# Changing a nanobody against a Bradyrhizobium GIY-YIG protein

The target, a GIY-YIG domain-containing protein from Bradyrhizobium: MRGEPKAVKAKFGQLIRSPMVQFPNAGERLDVPRLQGVYIIYDPKGRVAHVGRTVRGKRGLHQRLSNHMQGKSSFVAKALDGKGSVLRGRYKYRFIEIKGNRLRAFLEAFAIGQLCPDHIGDGALLSE

The starting binder, a 124-residue nanobody (VHH): QVQLVESGGGLVQAGGSLTLSCVASGRTSSLFAMGWFRQAPGKEREFVAAIILIVDITNYADSVKGRFTISRDDAKNTVYLQMNSLKPEETAVYYCAAARPGYYGMEEENADYWGQGTQVTVSS

Backbone model:
Amino acid sequence: MRGEPKAVKAKFGQLIRSPMVQFPNAGERLDVPRLQGVYIIYDPKGRVAHVGRTVRGKRGLHQRLSNHMQGKSSFVAKALDGKGSVLRGRYKYRFIEIKGNRLRAFLEAFAIGQLCPDHIGDGALLSE
Amino acid sequence: QVQLVESGGGLVQAGGSLTLSCVASGRTSSLFAMGWFRQAPGKEREFVAAIILIVDITNYADSVKGRFTISRDDAKNTVYLQMNSLKPEETAVYYCAAARPGYYGMEEENADYWGQGTQVTVSS
Repeated sequence: MRGEPKAVKAKFGQLIRSPMVQFPNAGERLDVPRLQGVYIIYDPKGRVAHVGRTVRGKRGLHQRLSNHMQGKSSFVAKALDGKGSVLRGRYKYRFIEIKGNRLRAFLEAFAIGQLCPDHIGDGALLSE
Repeated sequence: QVQLVESGGGLVQAGGSLTLSCVASGRTSSLFAMGWFRQAPGKEREFVAAIILIVDITNYADSVKGRFTISRDDAKNTVYLQMNSLKPEETAVYYCAAARPGYYGMEEENADYWGQGTQVTVSS
């Protein structure tokens, strides 16, 4: 019997308990480690807007969240009309470090199913 | 399609304890969280405690931390609120609430289902 379902569930618990952090205002630095992980983005009303993971970027979570703010992501393109600056000072995020690629992918999938974010891979279907 | 029924309310002396229960029925597999709110006479309904059902992660209002404990019995679809060291100002109608997925926590605005409430009266 594989222990992966239990490990994923335990990491989801850690993700949900992780600190909620506001996206930085214009001119402020994004204070996120350059590690591999899984993250949740919330809108100003606390709705789960997006769940994502890092894949290949050297700067990990920092690069991934920076890309969102710069409008360089499917999430921002579809959910925010390309305007990544809307995140600043208004949206919040939380994250955990997950070093293993497989566990990150499973945790992302589990979190998407549990949290039902407005944006998923098919994006527009949940933005009503 | 989810019904919530509270029980366990009543009269208690200050410093005393009560346990509230909330039984969920219907399409309970759709629920992400359950919790408790309260409304004192003449005041807005306020958050008390919540539990995220899949992982049993709890959250409490600051005013009740250390005195109240939320828990559940998954087999009975029941959530409990153990209230210790009760104060007269905690006299209120206590409401069970439940939410589907989509929000980071339980707020009054995102709760999808509500019970009818149970009265808790704390006498001085």

The site on the target combines helix residues (Lys9, Phe12, Gly13, Ile16, Arg17, Phe110, Gln114, Leu115), strand residues (Tyr42, Arg94) and loop residues (Met20, Lys45 through Val48, Cys116). It therefore mixes hydrophobic side chains with positively charged ones.

Every structure and binding outcome here is predicted, and none is measured. Residues are numbered sequentially along each chain, not by an antibody scheme. Each mutant is made from, and compared with, the best design so far, called the parent.

## Mutant 1: P101L/G102H

Both changes lie in the binder's CDR3. The starting design has no reliable pose on the target, so Pro101 and Gly102 have no assignable contacts. When placed in the parent, P101L/G102H shifts predicted binding unfavorably. The mutant has no reliable pose either, so contacts cannot explain the loss, and the pair is dropped.

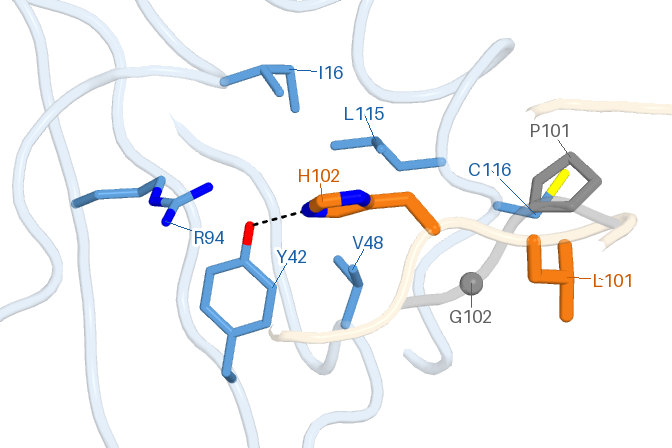
P101L/G102H near target Ile16, Tyr42, Val48 and Leu115, with the parent laid onto the mutant's pose, old side chains in gray, new ones in orange and target residues in blue. Here and below, any dashes link polar atoms that lie close in one sampled model; only those that persist from model to model count as bonds in the text.

## Mutant 2: Y103K

Binder Tyr103, a CDR3 residue with no defined partners, trades its aromatic ring for a flexible, positive side chain. Against the parent, Y103K is predicted to make a poorer binder. The pose stays uncertain. Lysine may be unwelcome near so many basic target residues, though no contact demonstrates this. Tyr103 stays.

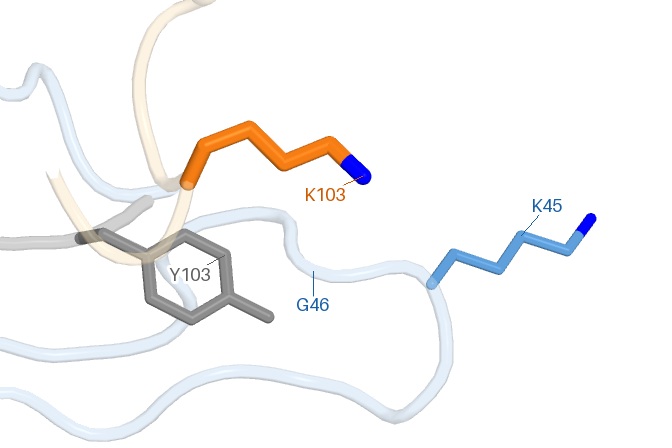
Y103K near target Lys45 and Gly46, with the parent laid onto the mutant's pose.

## Mutant 3: P101N/G102F

Binder Pro101 and Gly102, still without assignable contacts, become a polar asparagine and a bulky phenylalanine. Introduced into the parent, P101N/G102F produces a loss in predicted binding. No dependable pose emerges to explain it, and the starting design remains the parent.

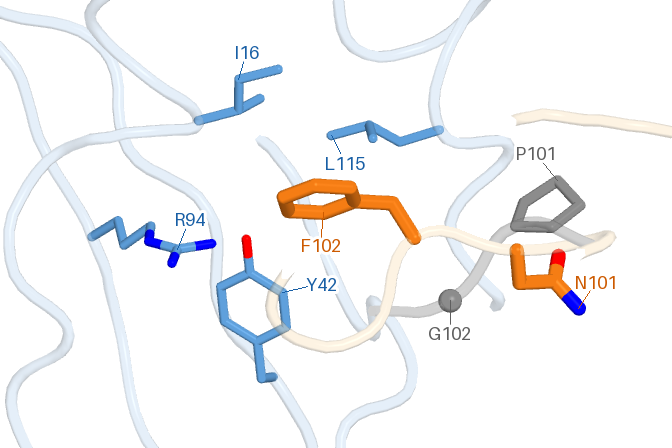
P101N/G102F near target Ile16, Tyr42, Arg94 and Leu115, with the parent laid onto the mutant's pose.

## Mutant 4: I57V/Y104V

Binder Ile57 in CDR2 and Tyr104 in CDR3, neither with defined partners, both shrink to valine. In the parent, I57V/Y104V shifts predicted binding favorably, and by a large margin.

A credible pose now appears. Binder Val57 lies against target Gly13, Ile16 and Arg17, while binder Val104 meets target Ile16 and Tyr42. Compact hydrophobic side chains plausibly let both loops settle around Ile16, but the credit cannot be divided between the changes. This mutant becomes the parent.

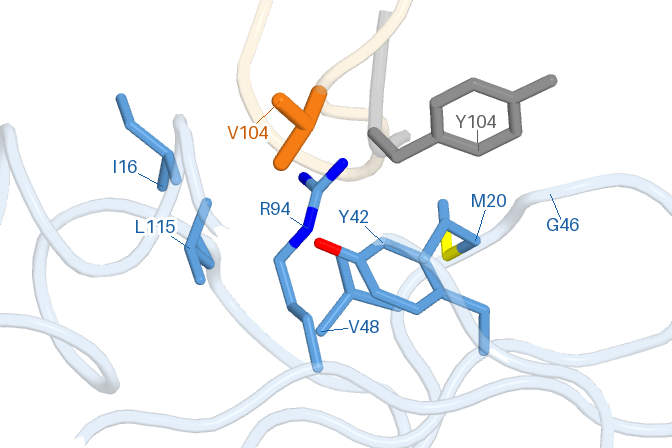
Y104V among target Ile16, Met20, Tyr42, Val48 and Arg94.

## Mutant 5: F32M/G102R

Binder Phe32, in CDR1, rests against target Phe12, Gln114 and Leu115. Binder Gly102 forms backbone-to-backbone hydrogen bonds with target Val48 and Leu115. Against the parent, F32M/G102R is predicted to make a far poorer binder.

The pose becomes unreliable. Arginine may not fit where the backbones approach so closely, and methionine lacks the flat ring of phenylalanine. Either could be responsible, and neither is kept.

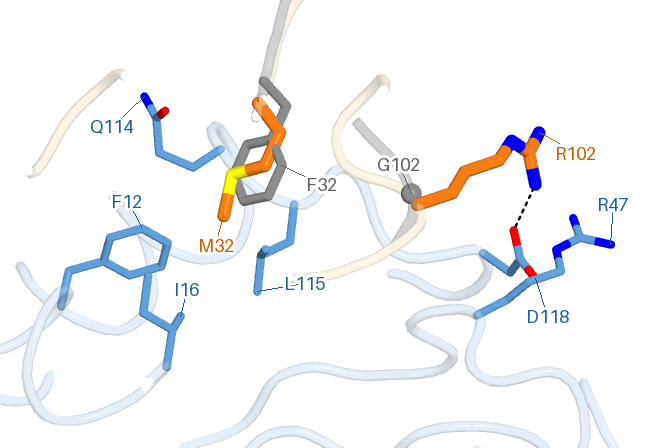
F32M/G102R near target Phe12, Arg47, Gln114 and Leu115.

## Mutant 6: V104G

This change removes the side chain of binder Val104, which contacts target Ile16 and Tyr42. Introduced into the parent, V104G produces a loss in computed binding.

Gly104 only grazes target Ile16, Tyr42, Gly46, Val48 and Arg94, and binder Phe32 loses its contact with target Gln114. Glycine probably leaves hydrophobic space unfilled and loosens the loop. Val104 is retained.

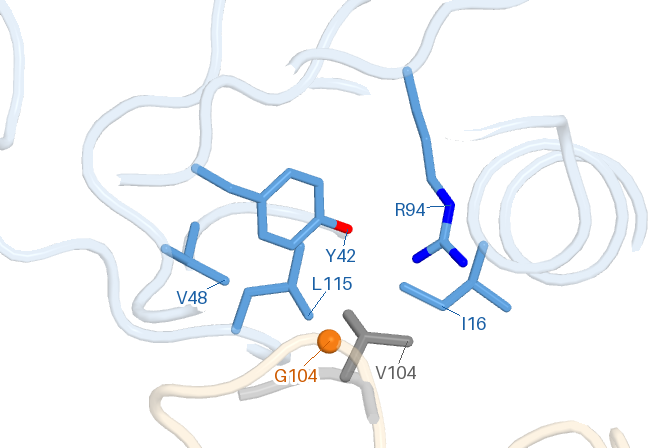
V104G among target Ile16, Tyr42, Val48, Arg94 and Leu115.

## Mutant 7: I54L/G102P

Binder Ile54, in CDR2, touches target Lys9, Phe12 and Gln114 and makes a backbone hydrogen bond to Lys9. Binder Gly102 bonds to the backbone of target Val48 and Leu115. When placed in the parent, I54L/G102P shifts predicted binding sharply for the worse.

The mutant cannot be placed with confidence. Proline has no amide hydrogen to donate and restricts the backbone, making it the likelier culprit, although the effect of leucine is not isolated. Both changes are discarded.

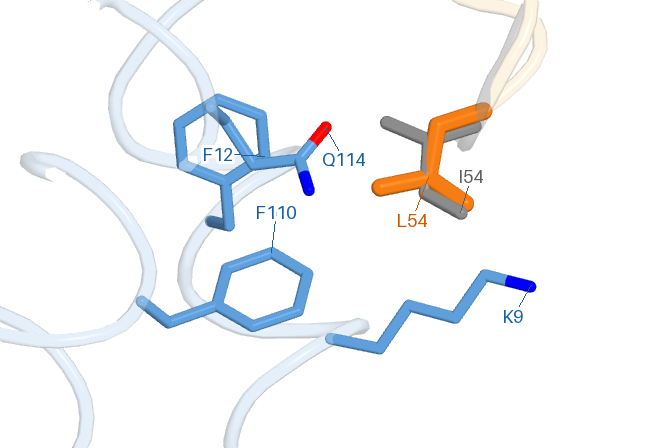
I54L beside target Lys9, Phe12, Phe110 and Gln114.

## Mutant 8: I54V

Binder Ile54, against target Lys9, Phe12 and Gln114, now loses one carbon while keeping its beta branch. Compared with the parent, I54V is predicted to make a better binder.

Val54 still touches target Phe12 and Gln114 but gives up both the packing and the hydrogen bond with Lys9. The contacts alone do not explain the gain, though a shorter side chain may sit more comfortably here. I54V is carried forward.

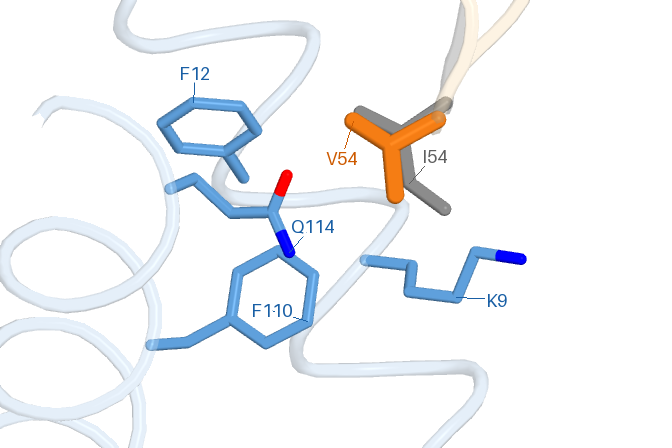
I54V beside target Lys9, Phe12, Phe110 and Gln114.

## Mutant 9: F32L/G102M

In this parent, binder Phe32 contacts target Gln114 and Leu115, and binder Gly102 keeps its backbone bonds to target Val48 and Leu115. Introducing F32L/G102M produces a large loss in predicted binding.

No trustworthy pose remains. As with F32M/G102R, a ring is removed while a long side chain replaces glycine, so lost packing and crowding are both possible causes. The parent is unchanged.

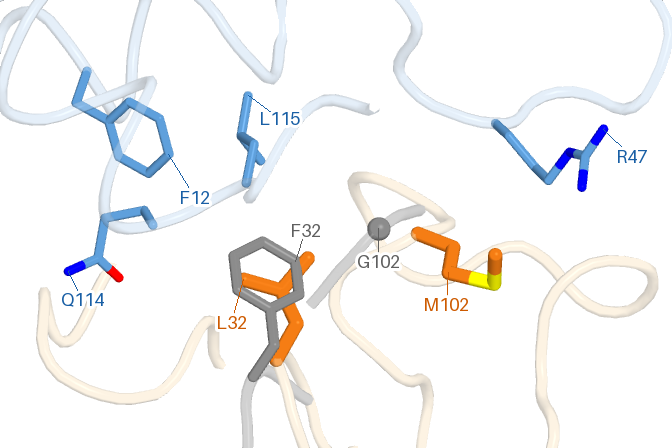
F32L/G102M near target Phe12, Arg47, Gln114 and Leu115.

## Mutant 10: I52V/E107S

Binder Ile52, in CDR2, leans on target Ile16, whereas binder Glu107, in CDR3, has no persistent contact with the target. When placed in the parent, I52V/E107S shifts modelled binding favorably.

Val52 keeps the contact with target Ile16, Ser107 likewise finds no lasting partner, and binder Phe32 regains target Phe12. A small resettling against the helix could account for the gain, but neither change is tested alone. Both join the parent.

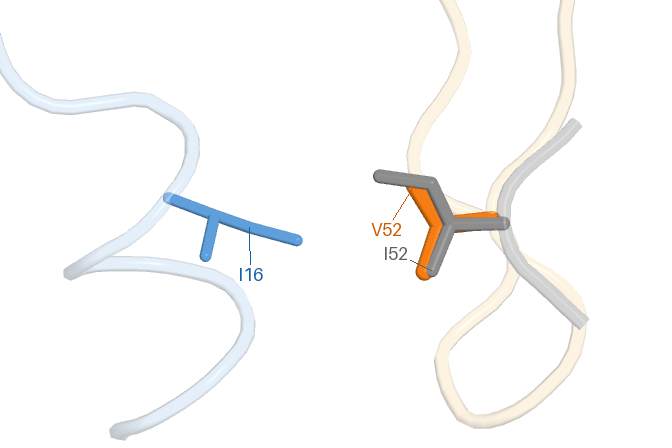
I52V beside target Ile16.

## Mutant 11: G105E

Binder Gly105, in CDR3, makes no consistent contact with the target, and this change gives it a negatively charged side chain. Against the parent, G105E is predicted to make a better binder.

Glu105 forms a salt bridge with target Arg94. The gain probably comes from pairing opposite charges at a position with no existing contact to sacrifice. This mutant becomes the parent.

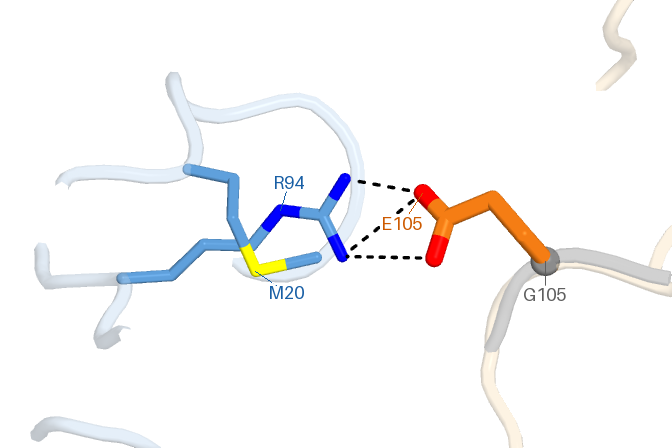
G105E near target Met20 and Arg94.

## Mutant 12: G102P

Binder Gly102, hydrogen-bonded to the backbone of target Val48 and Leu115, is now replaced on its own. Introduced into the parent, G102P produces a large loss in predicted binding.

Pro102 presses against target Arg47 and Val48 and keeps the backbone bond to Val48. The bond to target Leu115 disappears, as does the contact between binder Phe32 and target Gln114. Proline's missing amide hydrogen is a likely cause, and the added packing appears not to compensate. This change may also suffice to explain the result of I54L/G102P. Gly102 stays.

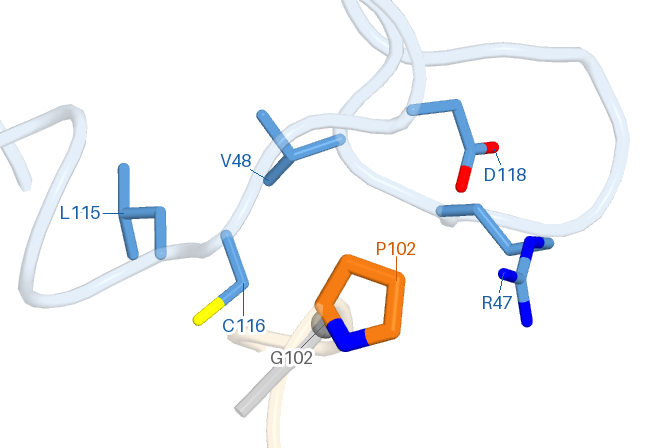
G102P among target Arg47, Val48, Leu115 and Cys116.

## Mutant 13: F32L/G102A

Binder Phe32, against target Phe12, Gln114 and Leu115, becomes leucine. Binder Gly102, bonded to target Val48 and Leu115, gains a methyl group. In the parent, F32L/G102A causes a strongly unfavorable shift in predicted binding.

Leu32 reaches only target Gln114. Ala102 touches target Phe12 and Gln114 and bonds to the Gln114 backbone in place of glycine's partners. Binder Tyr103 leaves target Gly46 and Arg47 to contact Val48 and hydrogen-bond to its backbone. Binder Val54 picks up target Phe110, while binder Val104 loses target Tyr42.

The rearrangement suggests that even a methyl group displaces CDR3, although F32L may contribute. New contacts need not mean a better interface, and neither change is kept.

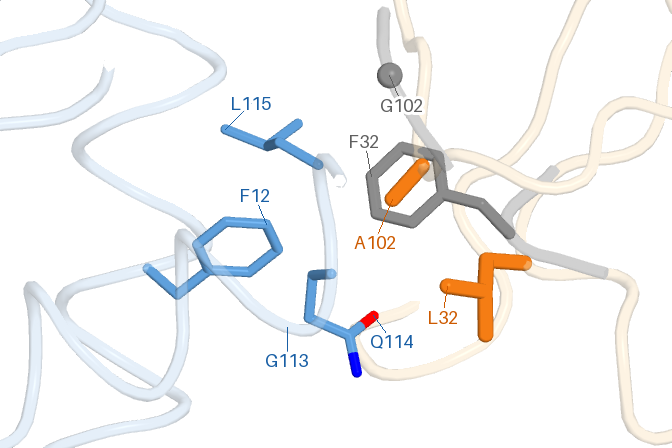
F32L/G102A near target Phe12, Gly113, Gln114 and Leu115, with the parent laid onto the mutant's pose.

## Mutant 14: V104E

Binder Val104, seated against target Ile16 and Tyr42, becomes a glutamate next to binder Glu105. Against the parent, V104E is predicted to make a much poorer binder.

Glu104 contacts target Met20, Tyr42 and Gly46 and forms a backbone-to-backbone bond with Gly46, but leaves Ile16. Binder Tyr103 loses target Gly46, and the salt bridge from binder Glu105 to target Arg94 breaks. A charge in this hydrophobic spot probably pulls the loop out of position, even though glutamate is favored one residue along. Val104 is retained.

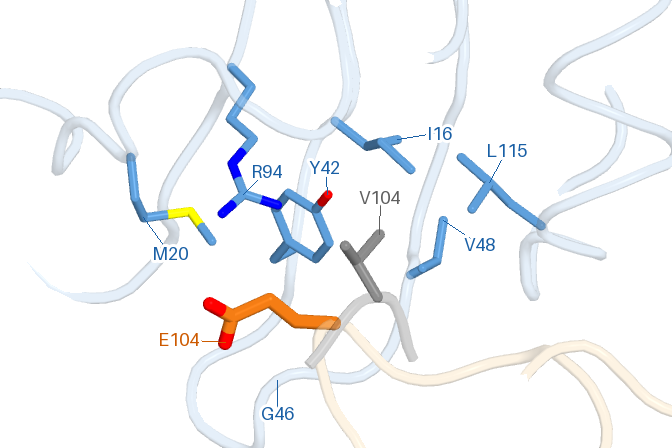
V104E among target Ile16, Met20, Tyr42, Gly46 and Arg94.

## Mutant 15: P101M/G102D

Binder Pro101 rests on target Leu115 and Cys116, beside the backbone bonds from binder Gly102 to target Val48 and Leu115. Introduced into the parent, P101M/G102D produces a large loss in computed binding.

The pose is no longer well defined. Losing proline may relax the loop, and aspartate may crowd the closely paired backbones, but these effects cannot be separated. The pair is dropped.

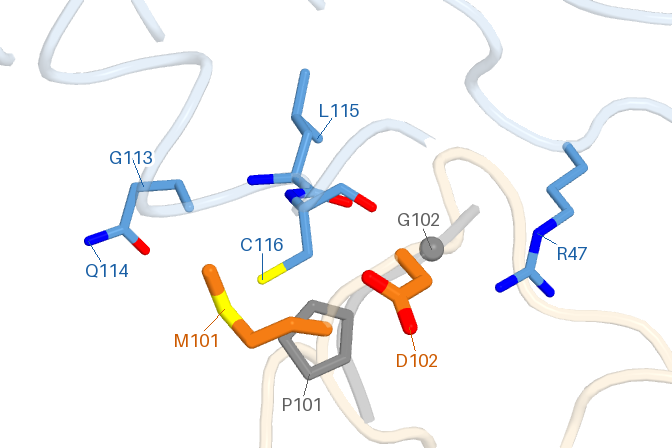
P101M/G102D near target Arg47, Gln114, Leu115 and Cys116, with the mutant laid onto the parent's pose.

## The resulting design and what the target favors

The best design overall is mutant 11, which carries I52V/I54V/I57V/Y104V/G105E/E107S. It has a confidently modelled interface and is predicted to bind far better than the starting nanobody.

Its sequence: QVQLVESGGGLVQAGGSLTLSCVASGRTSSLFAMGWFRQAPGKEREFVAAIVLVVDVTNYADSVKGRFTISRDDAKNTVYLQMNSLKPEETAVYYCAAARPGYVEMSEENADYWGQGTQVTVSS

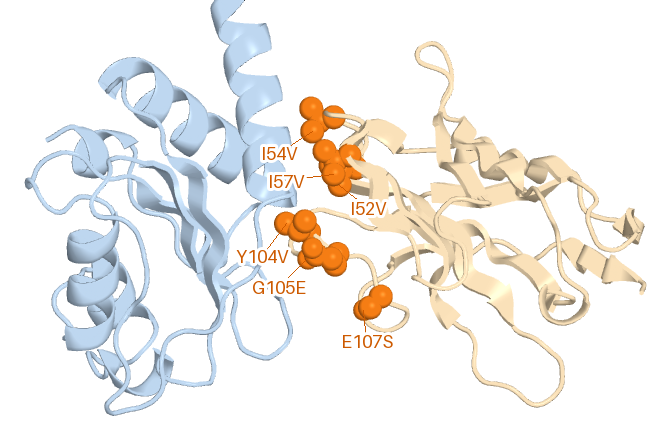
The whole final complex, with the target in pale blue, the binder in pale orange and the side chains that differ from the start as orange spheres.

The predictions favor compact hydrophobic side chains in CDR2, facing the target's helices. Binder Val52 meets target Ile16, Val54 meets Phe12 and Gln114, Val55 meets Lys9 and Phe12, and Val57 meets Gly13, Ile16 and Arg17. Among these, only the benefit of Val54 is isolated. The ring of binder Phe32 covers target Phe12, Gln114 and Leu115 and seems worth keeping, although it is only ever changed together with Gly102.

In CDR3, the predictions favor glycine at binder position 102, where the backbone pairs with target Val48 and Leu115. On either side, binder Pro101 rests on target Leu115 and Cys116, and binder Tyr103 on target Gly46 and Arg47. Binder position 104 does best with a small hydrophobic side chain against target Ile16 and Tyr42, and position 105 with an acidic one that reaches target Arg94.

The predictions disfavor every mutant that replaces binder Gly102, as well as lysine at 103 and glycine or glutamate at 104. Overall, they favor a close backbone fit surrounded by modest hydrophobic side chains, with negative charge placed where it has a positive partner.